Q: How does a binder grip a surface that combines greasy helical side chains, charged neighbours and a strand with backbone groups open to hydrogen bonding? That is the problem posed by this site on a STAS domain-containing protein from Pseudoalteromonas.

The target is: MYQLPAELIINSVSELKETLLDLLSKQSSIELDISQVTRADTASIQLLCSLQKNLAETQQQITWHGNSNALFAAAKTLGVQDFLALSEQ

The starting nanobody is: EVQLVESGGGLVQPGGSLTLSCAASGFTFSISFMAWYRQAPGKKRELVAGINSDGRAFYMDSVKGRFTISRDNAKNSVYLQMNSLRAEDTAVYYCARISASRGPPYTQRWSWGQGTLVTVSS

A model of the two together, with the target as the first chain:
Amino acid sequence: MYQLPAELIINSVSELKETLLDLLSKQSSIELDISQVTRADTASIQLLCSLQKNLAETQQQITWHGNSNALFAAAKTLGVQDFLALSEQ
Amino acid sequence: EVQLVESGGGLVQPGGSLTLSCAASGFTFSISFMAWYRQAPGKKRELVAGINSDGRAFYMDSVKGRFTISRDNAKNSVYLQMNSLRAEDTAVYYCARISASRGPPYTQRWSWGQGTLVTVSS
């Protein structure tokens, strides 16, 4: 399980992309801990959507551990909360 | 009980067009995320397109520019307009409602229709 950093922002999105691609190459499932995430911008949400689209081609998906109101809100703002399975509780 | 009923499949020639419909009941359609998936013979079911409750749509690269997903909340219906059809689009097409699990760990949950067959053949 990989823990996402506190800030998912455009300045770090290339590093996040490299990390997620590495996880895809090494694992049959993607499990991400969101408990530390306090900020997420549009570029980072779009990256997570691209990951979910890639996984969905074979009926796989991201499994999210923990809670992050910031991540839920960012996903809702872009209208992808259900596609990412990040609806507020 | 969630019900999704697809219709509009059939035989069409390459380059042709077809519109699929999905009639939904048993849930609050107007706030639901809807999608089309397809499954070709011998292949795994794959996402084609999705549409959120406010009408924003997204597409897999293989169909972008050729397919259009839309919804009509008054009719509890979602549609897939398929243009410029190719042999590789031959599949059973499934309407899906996508929701999230209620607590961590969070995952997608799907409700599926029975599917409608689209055959693209010369």

A: It has to match nonpolar surface with nonpolar surface while finding partners for the polar groups it covers. All structures and binding outcomes here are computed predictions, with no measurement behind them. Numbering runs sequentially along each chain and follows no antibody scheme.

Q: What should Y106W, in CDR3, do to binding?

A: It is predicted to weaken it greatly. In the parent, meaning the best design so far, Tyr106 pairs its backbone with target Trp64, hydrogen-bonds to Asn67, and rests against both, along with Phe72 and Gln89. The mutant has no reliable docking arrangement, perhaps because the broad indole fits poorly.

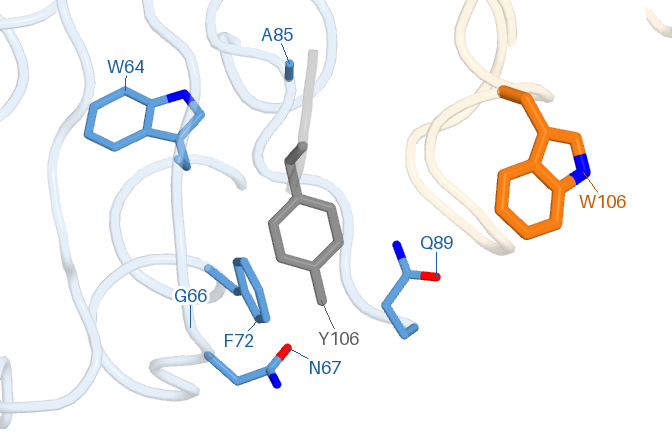
Y106W overlaid on the parent's pose, with the old side chain gray, the new one orange, and target residues including Trp64, Asn67 and Phe72 blue. Only one of the repeated predictions is pictured each time, with dashes for its possible hydrogen bonds; some don't hold up in repeat predictions, and the text doesn't count them.

Q: Is P104A, in the same loop, favourable or unfavourable?

A: Strongly unfavourable, by prediction. Binder Pro104 only grazes target Trp64, Gly66 and Asn67, yet the mutant cannot be placed with confidence. The proline ring may matter mainly for holding CDR3 in shape.

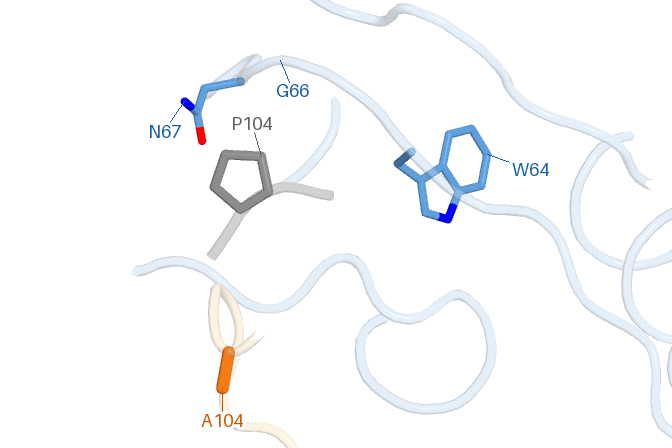
P104A overlaid on the parent's pose, near target Trp64, Gly66 and Asn67.

Q: Is Y106N bad news for binding?

A: Yes, very bad news in the model, which finds no dependable complex. Asparagine is polar, but probably too short to replace the tyrosine's packing against target Trp64 and Phe72.

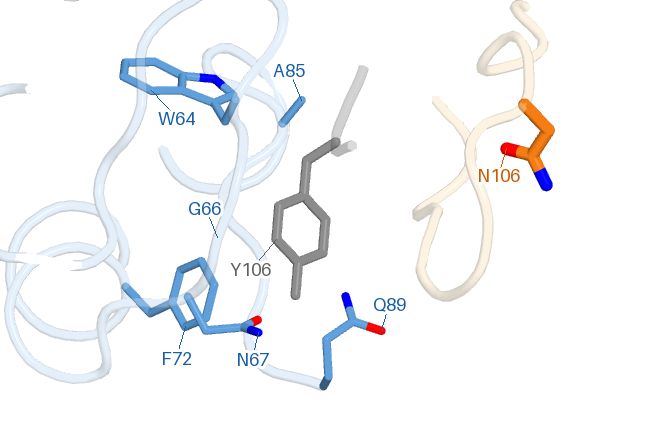
Y106N overlaid on the parent's pose, near target Trp64, Asn67 and Phe72.

Q: Does F33Y, in CDR1, give the target a stronger partner?

A: No, a predicted equivalent, so the parent stays. Binder Phe33 lies against target Asp82 and Phe83, whereas tyrosine keeps only Asp82. Elsewhere, binder Arg56 gains a hydrogen bond to the target's Lys76 backbone and binder Leu47 leaves target Ala56, so the changes may cancel.

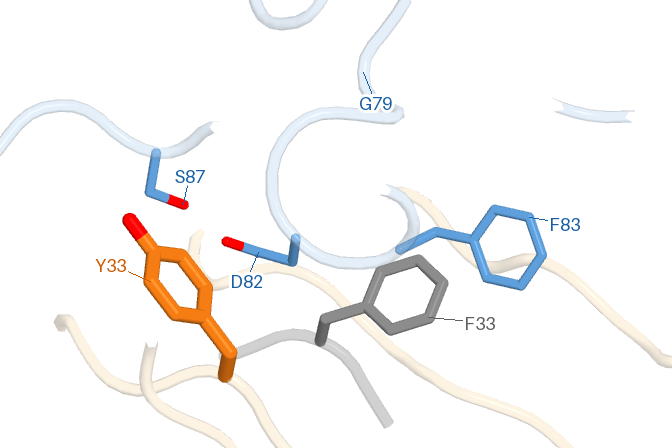
F33Y beside target Gly79, Asp82, Phe83 and Ser87.

Q: What is the verdict on S101T in CDR3: tighter, looser or the same?

A: About the same, as computed. Binder Ser101 merely brushes target Gln89, and threonine makes no lasting contact, so its extra methyl seems to have little to do.

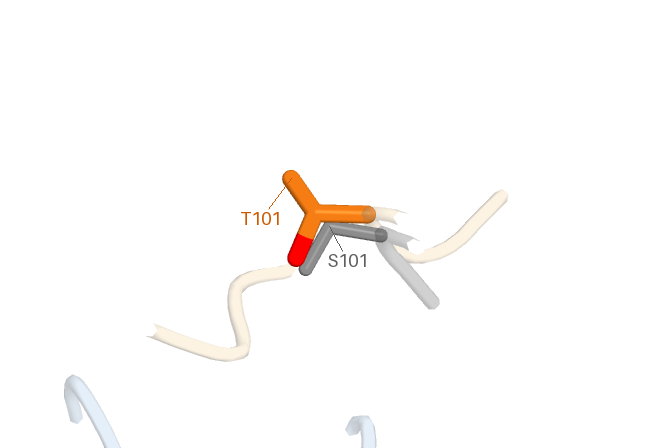
S101T, with no target residue close enough to draw.

Q: What would you expect from T107V, also in CDR3?

A: Much weaker predicted binding. Binder Thr107 sits against target Gln61 and Thr63, and the mutant has no trustworthy placement. Valine is nearly the same shape but swaps a hydroxyl for a methyl, which suggests that polarity matters here.

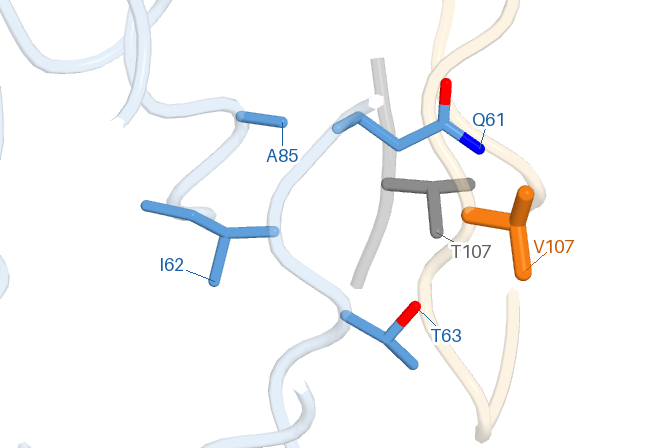
T107V beside target Gln61, Ile62, Thr63 and Ala85.

Q: Does the CDR3 mutation W110F count as favourable or unfavourable?

A: Highly favourable in the prediction, and this mutant becomes the parent. Either ring only skims target Gln61, but binder Ala100 now meets target Ser87, and binder Arg102 meets target Gln89. The smaller ring may let the loop settle closer.

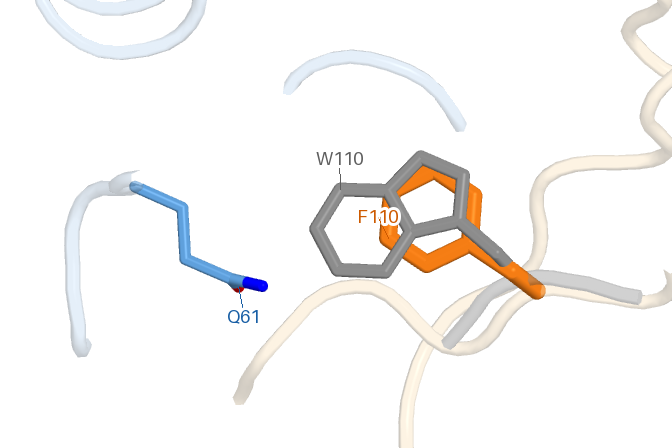
W110F beside target Gln61.

Q: Does F58M, in CDR2, spell bad news?

A: No, it is good news for modelled binding, and it is carried forward. Both side chains lie against target Lys53 and Phe83, so the contacts alone do not explain the gain. Flexible methionine may fit that surface more closely.

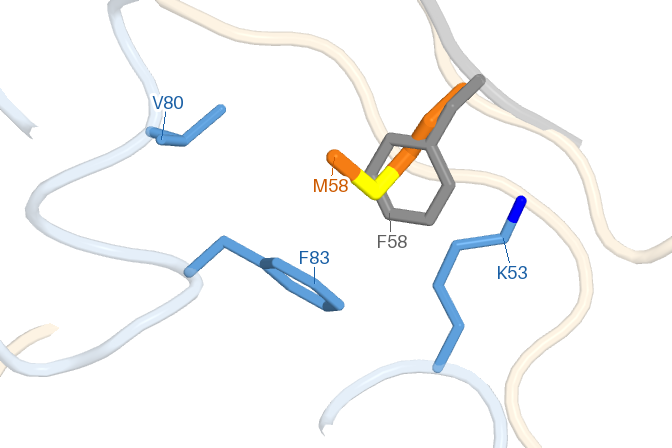
F58M beside target Lys53, Val80 and Phe83.

Q: Does T107L make a stronger partner than this parent?

A: No, a far weaker one is predicted, with no convincing bound arrangement. Leucine is bulkier than threonine and lacks its hydroxyl, probably a poor match for the target's polar Gln61 and Thr63.

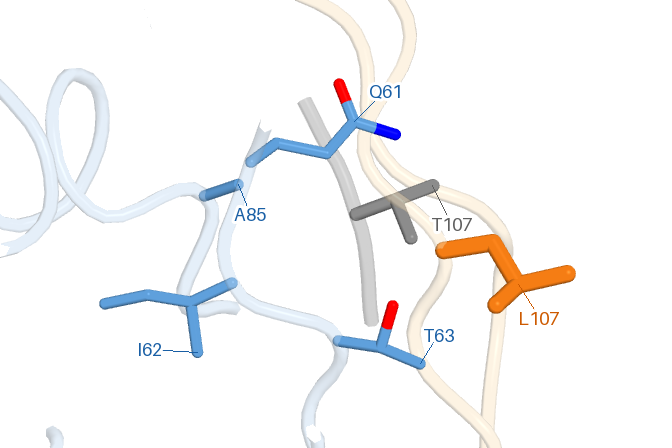
T107L beside target Gln61, Ile62, Thr63 and Ala85.

Q: Is Y106N tighter, looser or the same on the current parent?

A: Far looser, again by prediction. The parent's tyrosine still engages target Trp64, Asn67 and Phe72, while the mutant cannot be reliably docked. W110F and F58M apparently cannot make up for its loss.

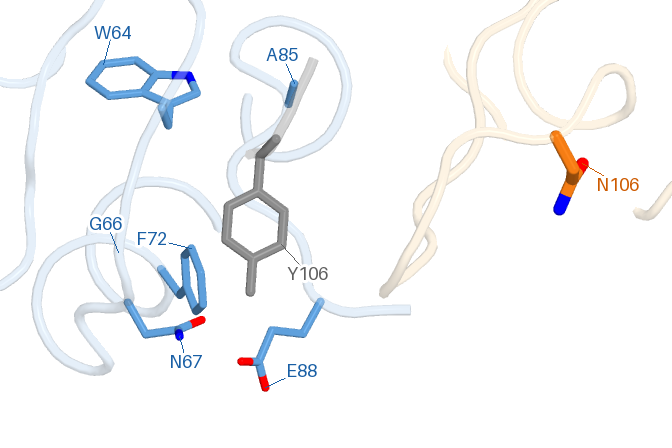
Y106N overlaid on the parent's pose, near target Trp64, Asn67 and Phe72.

Q: What is P104G likely to do?

A: Weaken binding sharply, the model says. In this parent, Pro104 rests on target Gly66 and Asn67, and with glycine the complex becomes uncertain. As with alanine, losing the ring plausibly frees a backbone that needs restraint.

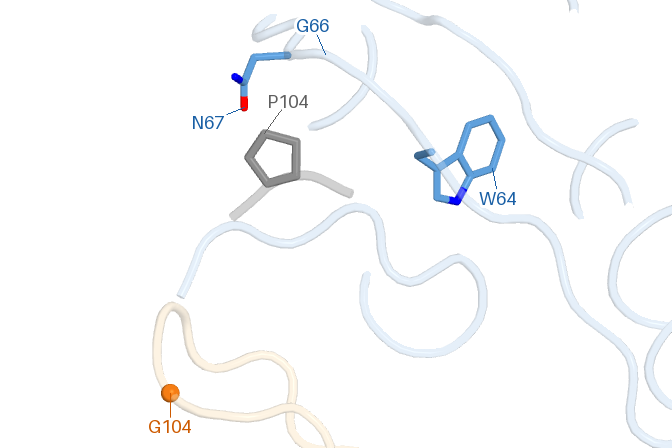
P104G overlaid on the parent's pose, near target Trp64, Gly66 and Asn67.

Q: Is Y106R favourable or unfavourable?

A: Neither; it looks neutral in the prediction, so tyrosine stays. Arginine preserves the backbone pairing with target Trp64, the packing against Trp64 and Phe72, and the hydrogen bond to Asn67, though it no longer packs against Asn67. It adds hydrogen bonds to the target backbone at Gly66 and Ser87, and binder Pro104 picks up target His65. A long stem with a polar tip seems able to stand in for tyrosine.

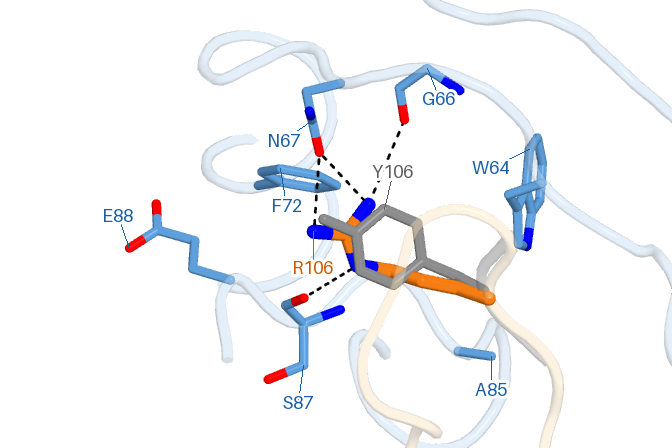
Y106R among target Trp64, Gly66, Asn67, Phe72 and Ser87.

Q: Is Y59E, in CDR2, bad news?

A: Neither good nor bad for computed binding, and it is not kept. The backbone of binder Tyr59 hydrogen-bonds to target Lys53, whereas glutamate hardly reaches that lysine. Despite the opposite charges, no salt bridge appears.

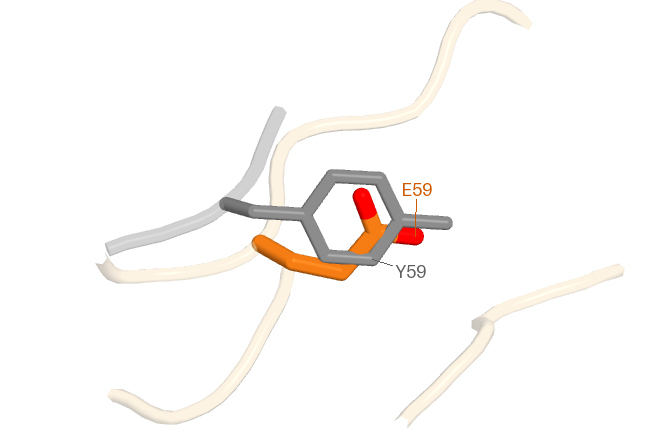
Y59E, with no target residue close enough to draw.

Q: Does the target get a stronger partner from R56W, also in CDR2?

A: Yes, a stronger one is predicted, and it becomes the parent. Binder Arg56 hydrogen-bonds to the backbone of target Leu78, while tryptophan instead leans on target Val80. Covering that nonpolar spot may be worth more than a hydrogen bond that competes with water.

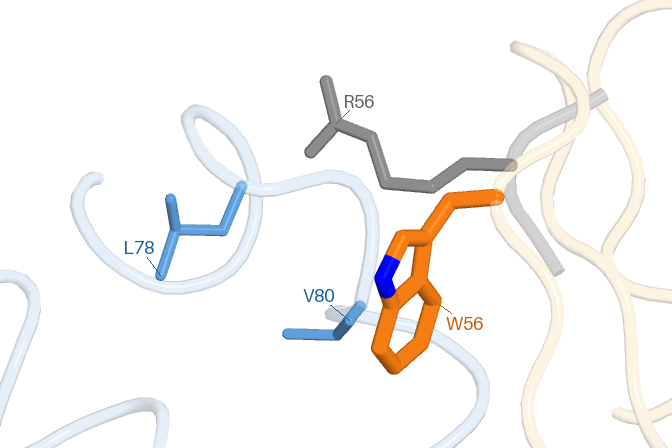
R56W beside target Leu78 and Val80.

Q: And S101T on this parent: tighter, looser or the same?

A: Much the same in the model, so serine stays. Either residue only brushes target Gln89, and binder Ala100 loses its contact with target Ser87 at no evident cost.

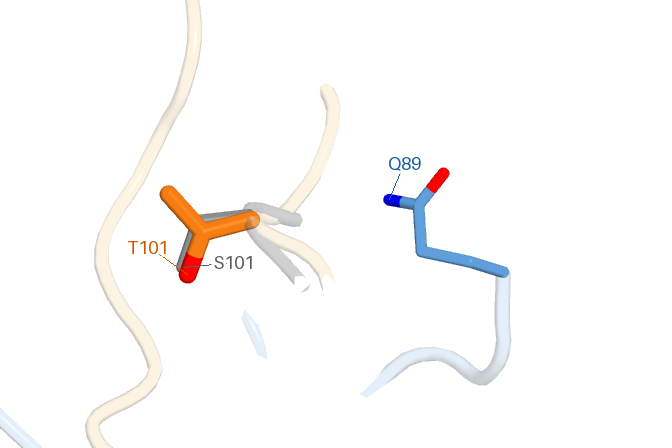
S101T beside target Gln89.

Q: How should F33M affect binding, if at all?

A: It is expected to weaken it. Methionine keeps the contact with target Phe83 and adds Asp82, and binder Asp61 gains a salt bridge to target Lys53. However, binder Ile98 comes off target Phe83, and binder Ala100 off target Ser87. Since tyrosine is tolerated here, an aromatic ring may help support the surrounding packing.

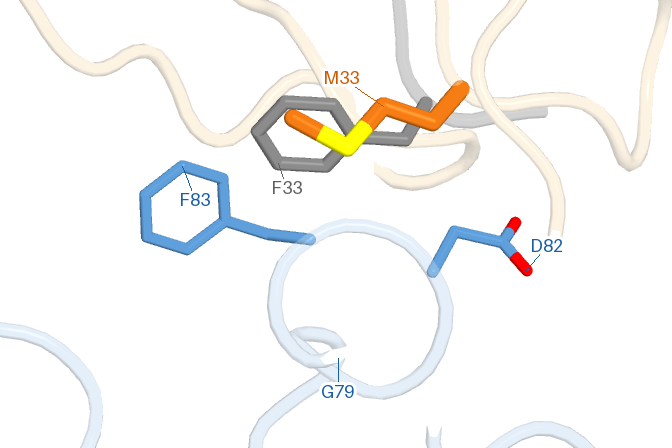
F33M beside target Gly79, Asp82 and Phe83.

Q: Is T107E favourable or unfavourable?

A: Very unfavourable, as modelled. Threonine's fit against target Gln61 and Thr63 gives way to an uncertain complex, so polarity alone is not enough. Taken with valine and leucine, this suggests a need for a small side chain bearing a hydroxyl, although no hydrogen bond from that hydroxyl to the target appears.

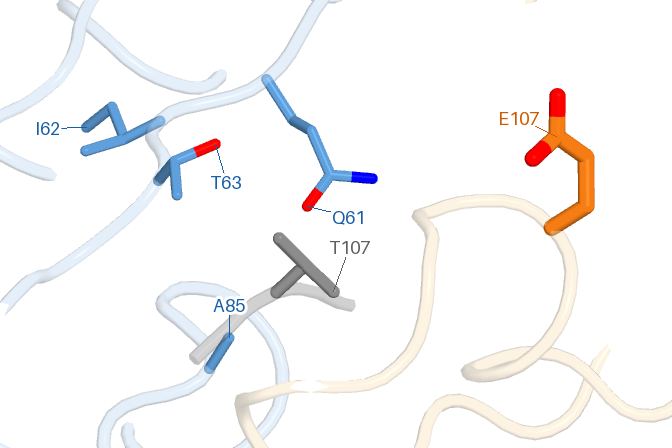
T107E overlaid on the parent's pose, near target Gln61, Ile62 and Thr63.

Q: Would Y106L be bad news?

A: Yes, predicted binding is far weaker. Leucine keeps the backbone pairing with target Trp64 and touches Trp64, Phe72 and Gln89, but loses both the packing and the hydrogen bond with Asn67. Binder Pro105 gains target Thr63, while binder Met58 and Met60 leave target Lys53, and binder Ala100 leaves target Ser87. Tyrosine and arginine both bond to target Asn67, so that link may help seat the whole nanobody.

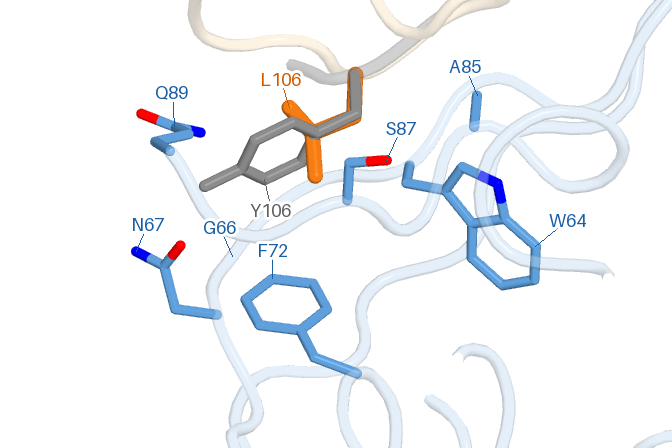
Y106L among target Trp64, Asn67, Phe72 and Gln89.

Q: Which design ranks highest overall?

A: The one carrying R56W/F58M/W110F, which has a confidently modelled interface and is predicted to bind far better than the start.

Its sequence is: EVQLVESGGGLVQPGGSLTLSCAASGFTFSISFMAWYRQAPGKKRELVAGINSDGWAMYMDSVKGRFTISRDNAKNSVYLQMNSLRAEDTAVYYCARISASRGPPYTQRFSWGQGTLVTVSS

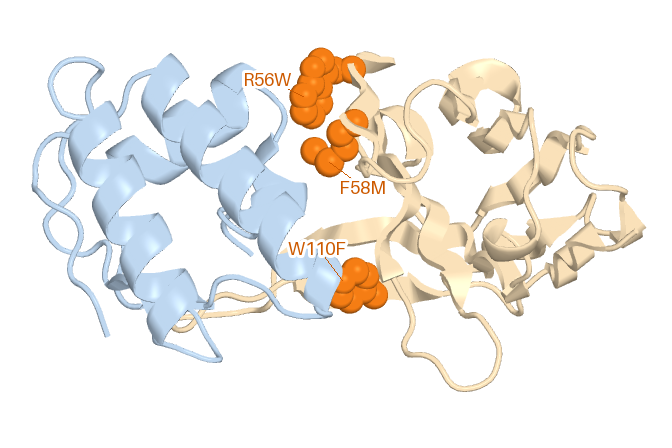
The whole final complex, with the target pale blue, the binder pale orange, and the side chains of R56W/F58M/W110F as orange spheres.

Q: What does this target want from a binder, then?

A: Along the target's strand, the predictions favour a firmly shaped CDR3, with proline at binder position 104 and threonine at 107. Binder position 106 pairs its backbone with target Trp64, and does best with a side chain that both covers the target's Trp64 and Phe72 and hydrogen-bonds to its Asn67, as tyrosine and arginine do.

On the helical side, they favour nonpolar cover: an aromatic ring at binder position 33 and methionine at 58 near target Phe83, and tryptophan at binder position 56 against target Val80. At binder position 110, phenylalanine is much preferred to tryptophan despite making little direct contact.

The predictions argue against removing the binder's Pro104, replacing Thr107 with a greasy or acidic residue, putting tryptophan, asparagine or leucine at 106, or using methionine at 33. S101T and Y59E bring no predicted gain.